The target was a DUF6455 domain-containing protein from Yoonia sediminilitoris. Its site was a mostly helical surface, with nonpolar and acidic side chains on either side of a short loop. The binder was an antibody Fv. All structures and binding outcomes here came from computation, and none from experiment.

Target sequence: MKPMGEPRKHYWQVLKMANATGTPLQAAFEDGDLGSADFADLITKCQRCPQPEKCSVILDRVRKLPDTPDFCPNRETYARLRRQA

Starting Fv: VH: DVQLQESGPSLVKPSQTLSLTCSVTGDSISSRHWSWIRKFPGNRLEYMGYVSYSGDAFYNPSLKSRISITRDTSKNQYYLDLNSVTTEDTATYYCANNAFFYWGQGTLVTVSA VL: DIVLTQSPATLSVTPGNSVSLSCRASQSVAFFFHWYQQKSHESPRLLIKAATKLFSGIPSRFSGSGSGTDFTLSINSVETEDFGMYFCQQLIMPPTTFGGGTKLEIK

Modelled complex:
């Protein structure tokens, strides 16, 4: 079992990835489409990321991505939230 | 409108399992996460955990291995089981939707010999 | 866990006056933050979602401000039905946590 990453680091990673991919987390939260449990799930999946160092490098170097990287365990959730917006 | 309603016994003996049901109308439980919260005497609220849209669960570490949250999508219900209760588990138990926009009415469970 | 500290614990007010209730988080929760009212024998009632957004059906005398770590619930011209408990909640870091509450009571 892989060790889980720190929760504080991973909520920043979730926010950065959402911003980089144009995923509207704030609007979804305000509308009730993203609740506390959904955000907890995003963080938990991010803690189990197979490539957390690669994710950090990408997010430190670019501000915008055309889509969520394939390795990201949250990629389908981000895509769904973008479609719903 | 989403409506949630808790049901179950109001009195449980120490060492037994506290078992509650949340009945949901106005939304399908298979499309969202659903939560349990409790309020102790003295007005302290504690988040207990959730069951996900896929049937997986998350539990507050404060409850460790005593808690189980499950669901039955055919009945549109989800459940709380809290094992090995003590008088410190006396509380009003609430179910709530994913966004915490909608809460059940709450059910007081007293743990007493 | 993120600790939410509400102050004051009790606030006495004469109806018609305005009040502010404070909630401070032990670390930033951004806008993932709700305010609730709870009267005796009732379930929590969401007042303010996402720190500043008035929930549907809530009177406009309620408002929320702040972000990050410092949050304020304001009630302009308190009415008699406003007395009760008020709780804050952070929703960014699992497990979601609640403040200890502020009791709003008649002076």
């Amino acid at each position: 079992m892989k060790p889980m990453g720190e929760p504080r680091k991973h909520y920043w990673q979730v926010l950065k990835m959402a911003n980089a991919t144009g995923t509207p987390l704030q609007a979804a939260f305000e509308d009730g489409d993203l609740g506390s449990a959904d955000f907890a799930d995003l963080i938990t999946k991010c803690q189990r990321c197979p490539q957390p160092e690669k994710c950090s490098v990408i997010l430190d170097r670019v501000r915008k991505l055309p889509d969520t990287p394939d390795f990201c365990p949250n990629r389908e959730t981000y895509a769904r939230l973008r479609r719903q917006a | 409108d989403v409506q949630l309603q808790e049901s179950g016994p109001s009195l449980v003996k120490p060492s037994q399992t506290l078992s509650l049901t949340c009945s949901v109308t106005g939304d399908s439980i298979s499309s969202r996460h659903w939560s349990w919260i409790r309020k102790f005497p003295g007005n302290r609220l504690e988040y207990m955990g959730y069951v996900s849209y896929s049937g997986d669960a998350f539990y507050n570490p404060s409850l460790k291995s005593r808690i189980s949250i499950t669901r039955d999508t055919s009945k549109n219900q989800y459940y709380l089981d809290l094992n090995s209760v003590t008088t410190e588990d006396t509380a009003t138990y609430y179910c709530a939707n994913n966004a915490f926009f909608y809460w059940g009415q709450g059910t007081l469970v007293t743990v007493s010999a | 866990d993120i600790v939410l500290t509400q102050s004051p614990a009790t606030l006495s007010v004469t109806p018609g006056n305005s009040v502010s209730l404070s909630c401070r988080a032990s670390q930033s929760v951004a806008f993932f933050f709700h305010w609730y009212q709870q009267k005796s024998h009732e379930s929590p009632r969401l007042l303010i979602k996402a720190a500043t957004k008035l929930f549907s059906g809530i009177p406009s005398r309620f408002s929320g401000s702040g972000s990050g770590t410092d949050f304020t619930l304001s009630i302009n011209s308190v009415e008699t039905e406003d007395f009760g408990m008020y709780f804050c909640q952070q929703l960014i870091m699992p497990p979601t946590t609640f403040g200890g509450g502020t009791k709003l009571e008649i002076k």

Binder residues are marked HC or LC, for heavy or light chain, and numbered sequentially along each; unmarked residues are the target's. At the start, the light chain covered Y11, L15, F29, E30 and F39, while the heavy chain followed the stretch from D31 to D38. Each variant was compared with its parent, the best design up to that point.

Bearing HC A99N, the binder was predicted to bind about as strongly as the parent. The alanine, in CDR-H3, had rested against G32. Asparagine kept that contact and hydrogen bonded to the G32 backbone, perhaps earning only enough to offset the water it had to shed. The starting design remained the parent.

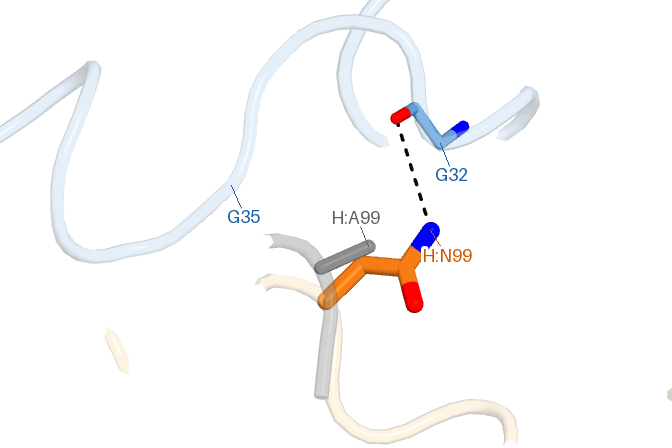
HC A99N near G32 and G35, with the old side chain gray, the new one orange and target residues blue. Each close-up shows one of several predicted models, with close polar atoms joined by dashes; some don't hold up in repeat predictions, and the text doesn't count them.

For HC A99L, the modelled association was strongly disfavored. The alanine's contact with G32 gave way to a complex with no reliable pose. Since the similarly sized asparagine was tolerated, leucine's shape, or its inability to hydrogen bond to the loop, was a likelier cause than size alone.

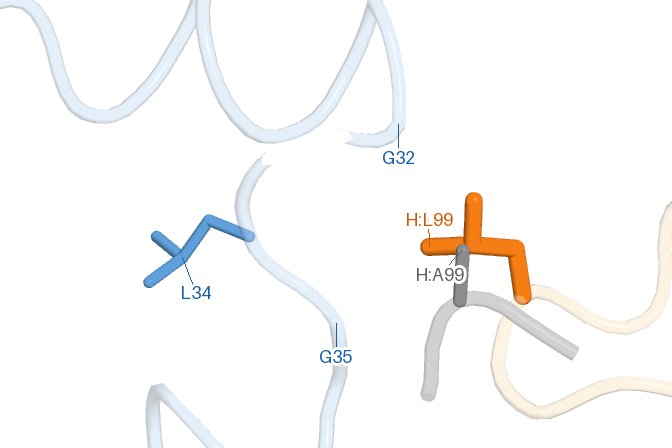
HC A99L beside G32, L34 and G35.

Next came HC F58Y, probably indistinguishable from the parent in predicted binding. Neither ring made lasting contact with the target from this CDR-H2 position, so the added hydroxyl apparently had nothing to engage.

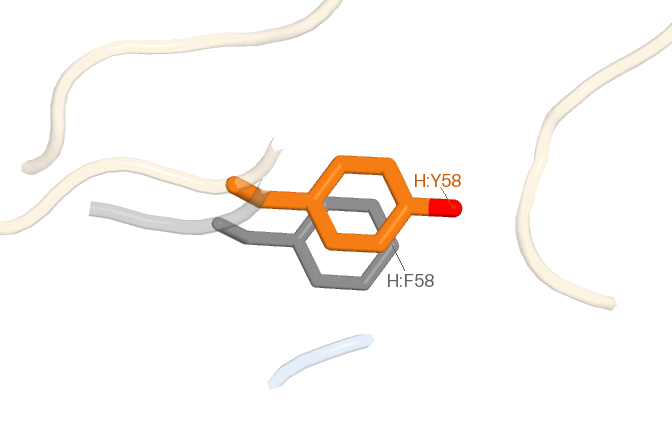
HC F58Y, with no target residue near enough to draw.

With LC H34L, the binder was expected to bind far less strongly. The CDR-L1 histidine had packed against F29, and with leucine the binder could not be placed with confidence. A flat, polar ring may have provided a fit that a branched hydrocarbon could not.

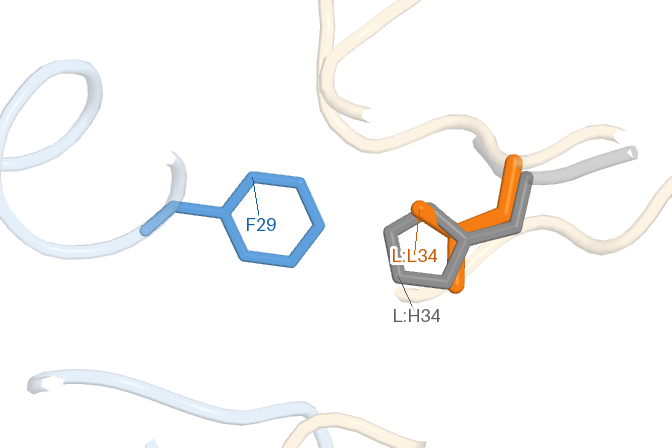
LC H34L next to F29.

For LC L91G, the computed association was disfavored relative to the parent. Leucine had reached from CDR-L3 to F29 and S36, whereas glycine only grazed S36, F39 and A40. The pose shifted, and HC A99 lost G32 while HC F101 lost D31, suggesting that the leucine helped seat both chains.

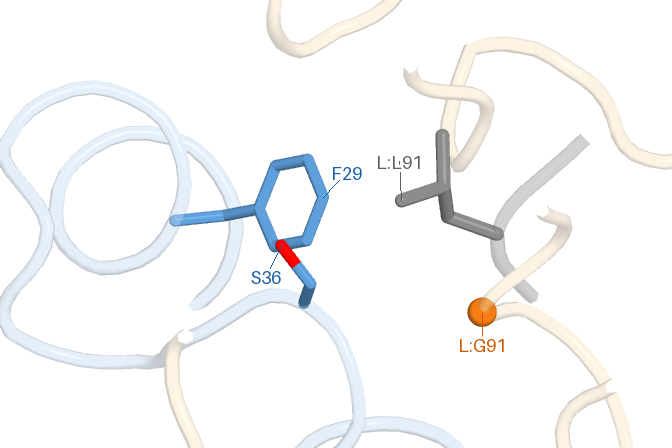
LC L91G with F29 and S36.

Then came LC A50S, whose predicted binding was probably no different from the parent's. Like the CDR-L2 alanine, serine lay against F29 and E30, and it added a hydrogen bond to E30. That bond may simply have replaced one to water.

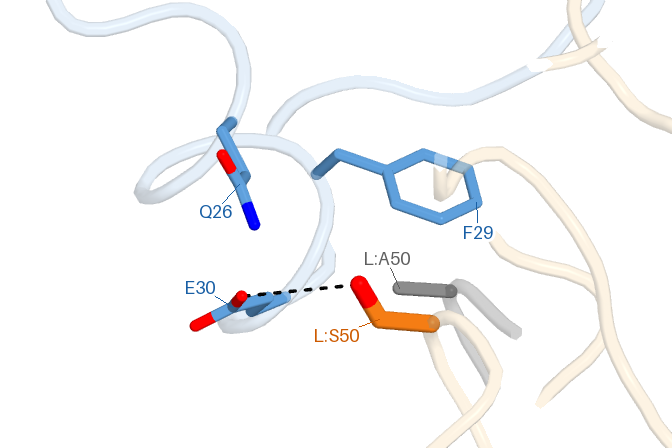
LC A50S among Q26, F29 and E30.

Bearing HC Y50K, the binder was predicted to bind much less strongly. The CDR-H2 tyrosine had covered A37, and the lysine variant found no dependable pose. Although D38 and D41 lay nearby, a charge may have been poorly suited to a position facing alanine's methyl group.

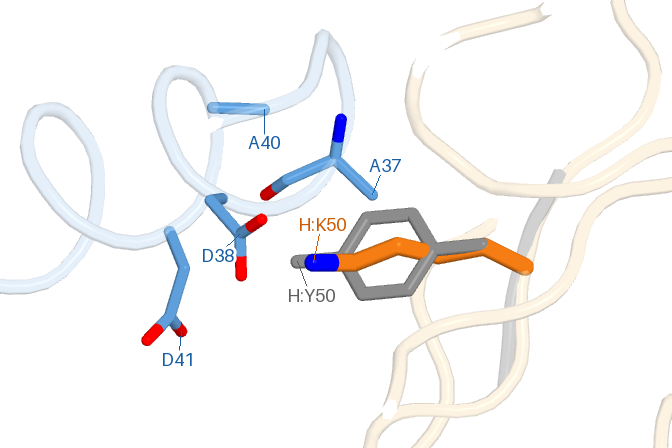
HC Y50K, laid onto the parent's pose, near A37, D38, A40 and D41.

For HC Y50V, the modelled association was on par with the parent. Valine still packed against A37. HC F58 reached A40, HC N98 hydrogen bonded to the A37 backbone, and LC T96 met S36 as LC L91 left it. Nonpolar contact thus seemed sufficient here, without an aromatic ring.

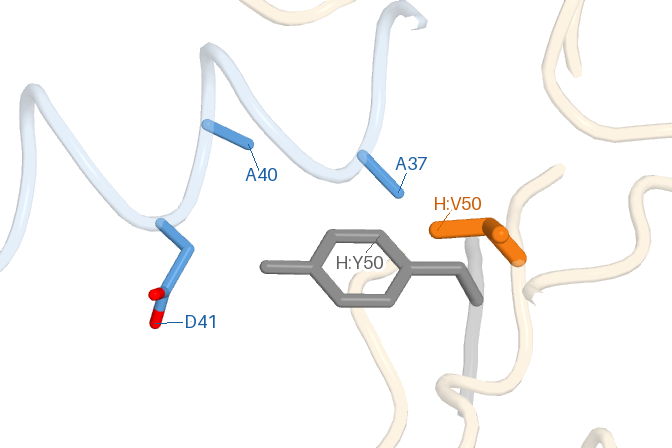
HC Y50V facing A37, A40 and D41.

Next was LC F32W, probably level with the parent in predicted affinity. This CDR-L1 phenylalanine had touched L15, F29 and F39. Tryptophan kept F29 and F39 but exchanged L15 for L34, apparently an even trade. The starting design was still the parent.

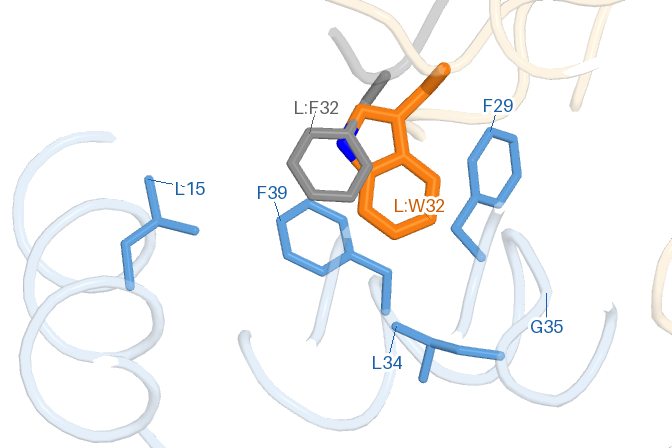
LC F32W amid L15, F29, L34 and F39.

With HC H33K, the binder was predicted to bind more strongly. The CDR-H1 histidine had packed on A37 and D38 and hydrogen bonded to D38. Lysine stayed against A37 and formed salt bridges with D38 and D41. Its reach and full positive charge plausibly suited these aspartates, which sat about a helical turn apart. This variant became the parent.

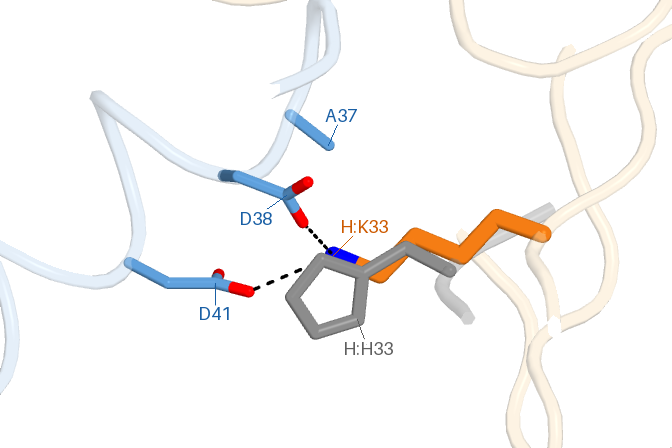
HC H33K with A37, D38 and D41.

For HC F101Y, the computed association was heavily disfavored relative to that parent. The CDR-H3 phenylalanine had lain against D31 and G32, but tyrosine kept only G32. LC F31 also lost F29, although the light chain gained contacts with Y11, L25 and S36. The hydroxyl may have been hard to accommodate, though the contacts hardly explained so large a drop.

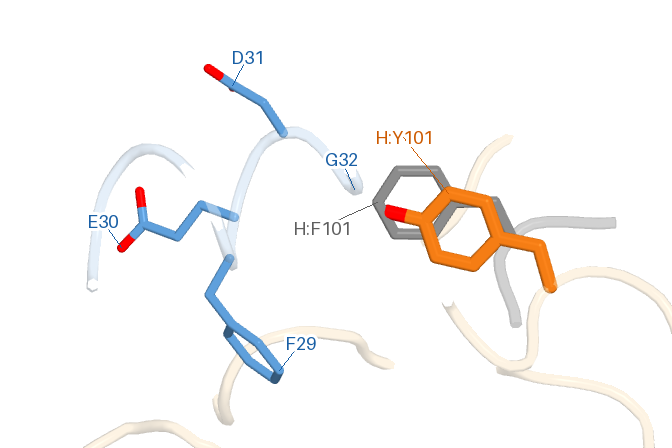
HC F101Y beside F29, E30, D31 and G32.

Then came LC L91Q, probably far looser than the parent according to the prediction. Glutamine retained leucine's contacts with F29 and S36 and hydrogen bonded to the S36 backbone, while LC F31 lost F29. Burying an amide beside that ring may have cost more than the bond returned. Together with the glycine result, this suggested a need for both bulk and nonpolar character.

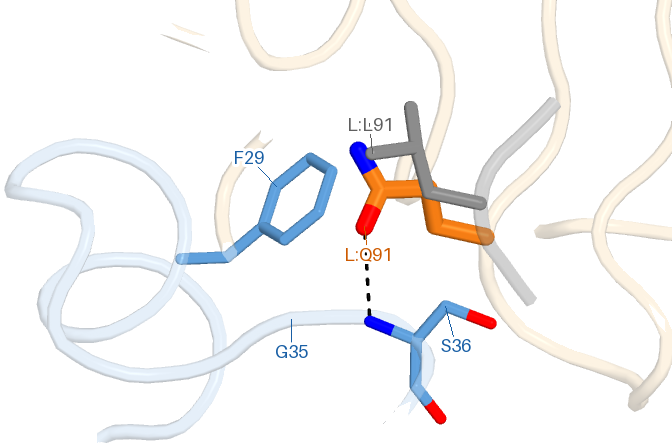
LC L91Q near F29, G35 and S36.

Bearing LC H34W, the binder was expected to bind far more weakly. Where histidine had met F29, tryptophan left the complex without a trustworthy pose. It was aromatic but probably too large; taken with the leucine variant, it pointed to a site fitted to a compact, polar ring.

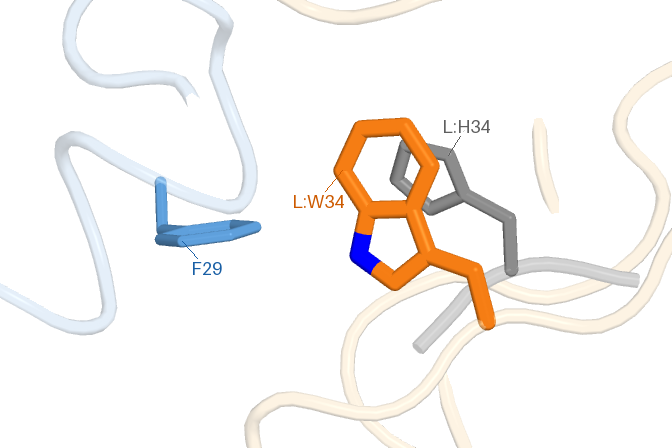
LC H34W next to F29.

For LC A50Y, the modelled association was strongly disfavored. Alanine had fitted against F29 and E30, and with tyrosine no convincing arrangement emerged. Because serine had been tolerated, crowding seemed a better explanation than the hydroxyl.

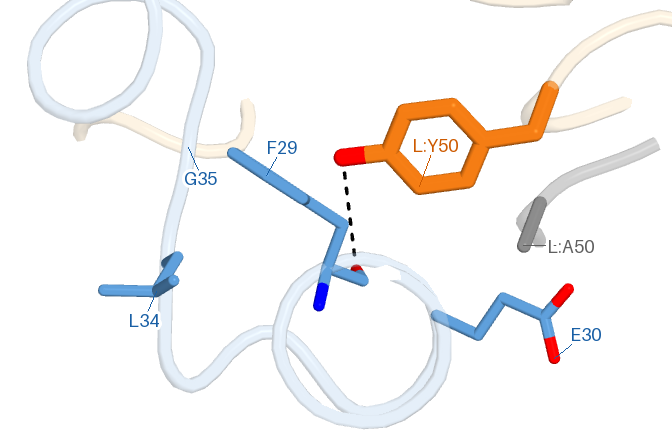
LC A50Y with F29, E30, L34 and G35.

Next came LC S28D, probably looser than the parent in predicted binding. The CDR-L1 serine had only brushed M4 and Y11, and the aspartate made a backbone hydrogen bond with Y11. That contact did not explain the loss, though an unpaired charge may have contributed.

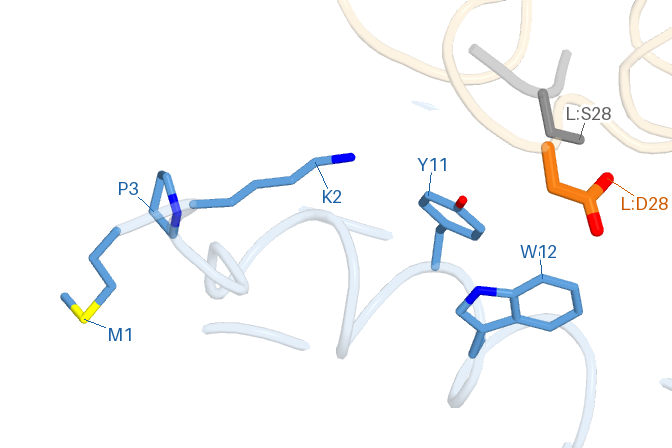
LC S28D near K2, P3, Y11 and W12.

With LC I92M, the binder was predicted to bind less strongly. Isoleucine, in CDR-L3, had packed against M4, Y11 and F39; methionine kept the aromatic partners but lost M4. Its more flexible chain may have filled the space less firmly. The parent still carried HC H33K alone.

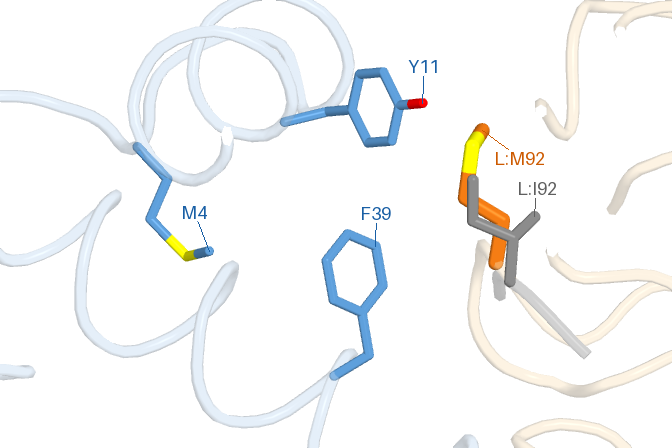
LC I92M among M4, Y11 and F39.

For LC A30L, the computed association was favored over the parent. The CDR-L1 alanine had scarcely reached Y11, whereas leucine packed against both Y11 and L15. LC F32 also gained L34, LC M93 gained A40 and LC P94 gained A37. The longer side chain probably covered hydrophobic surface that alanine had left open. This variant, HC H33K + LC A30L, became the parent.

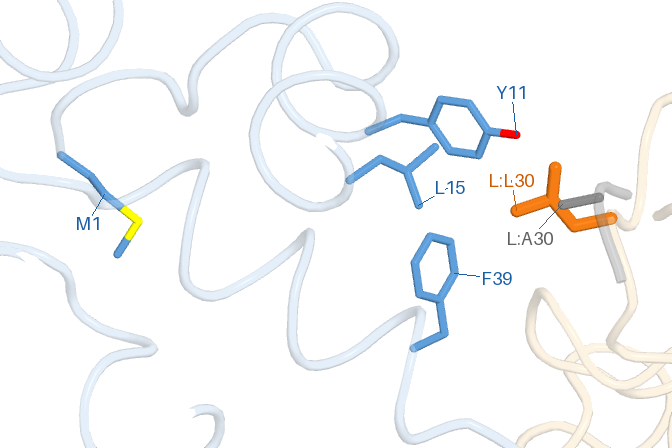
LC A30L with Y11, L15 and F39.

Then came HC K33H, probably far looser than the parent according to the prediction. The restored histidine packed on A37 and hydrogen bonded to D38, but the salt bridges to D38 and D41 were gone. HC N98 and HC F100 lost contacts with S36, and LC F31 lost L25, despite gains at G32 and Y11. The lysine thus appeared to matter even with LC L30 present, and it was retained.

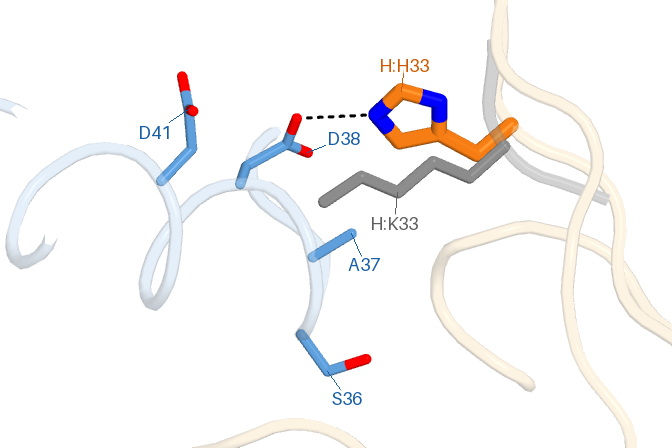
HC K33H beside S36, A37, D38 and D41.

The best design overall was HC H33K + LC A30L. It had a confidently modelled interface and was predicted to bind far more strongly than the starting Fv.

Final Fv: VH: DVQLQESGPSLVKPSQTLSLTCSVTGDSISSRKWSWIRKFPGNRLEYMGYVSYSGDAFYNPSLKSRISITRDTSKNQYYLDLNSVTTEDTATYYCANNAFFYWGQGTLVTVSA VL: DIVLTQSPATLSVTPGNSVSLSCRASQSVLFFFHWYQQKSHESPRLLIKAATKLFSGIPSRFSGSGSGTDFTLSINSVETEDFGMYFCQQLIMPPTTFGGGTKLEIK

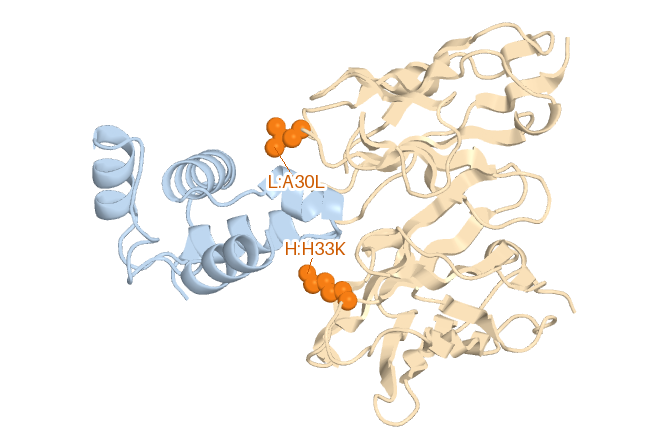
The whole final complex, with the target pale blue, the binder pale orange and the side chains changed from the start as orange spheres.

For this target, the predictions favored a positive charge at the aspartates and well-fitted nonpolar side chains over the hydrophobic face. That meant lysine at HC 33 for D38 and D41, and leucine at LC 30 for Y11 and L15. Around F29 and F39, they favored histidine at LC 34, leucine at LC 91 and isoleucine at LC 92, with either phenylalanine or tryptophan at LC 32 and a small residue at LC 50. On the heavy chain, they preferred phenylalanine at HC 101 against D31 and G32, and accepted tyrosine or valine at HC 50 against A37. HC N98 also hydrogen bonded to S36 and D38, and LC K49 and LC K53 met E30, though none of these was varied.

The changes to avoid, by these predictions, were larger rings at LC 34 or LC 50, leucine at LC 34 or HC 99, glycine or glutamine at LC 91, methionine at LC 92, tyrosine at HC 101, lysine at HC 50 and aspartate at LC 28. An extra hydrogen bond was not enough by itself; the predicted gains came from pairing the target's acidic side chains and covering more of its nonpolar surface.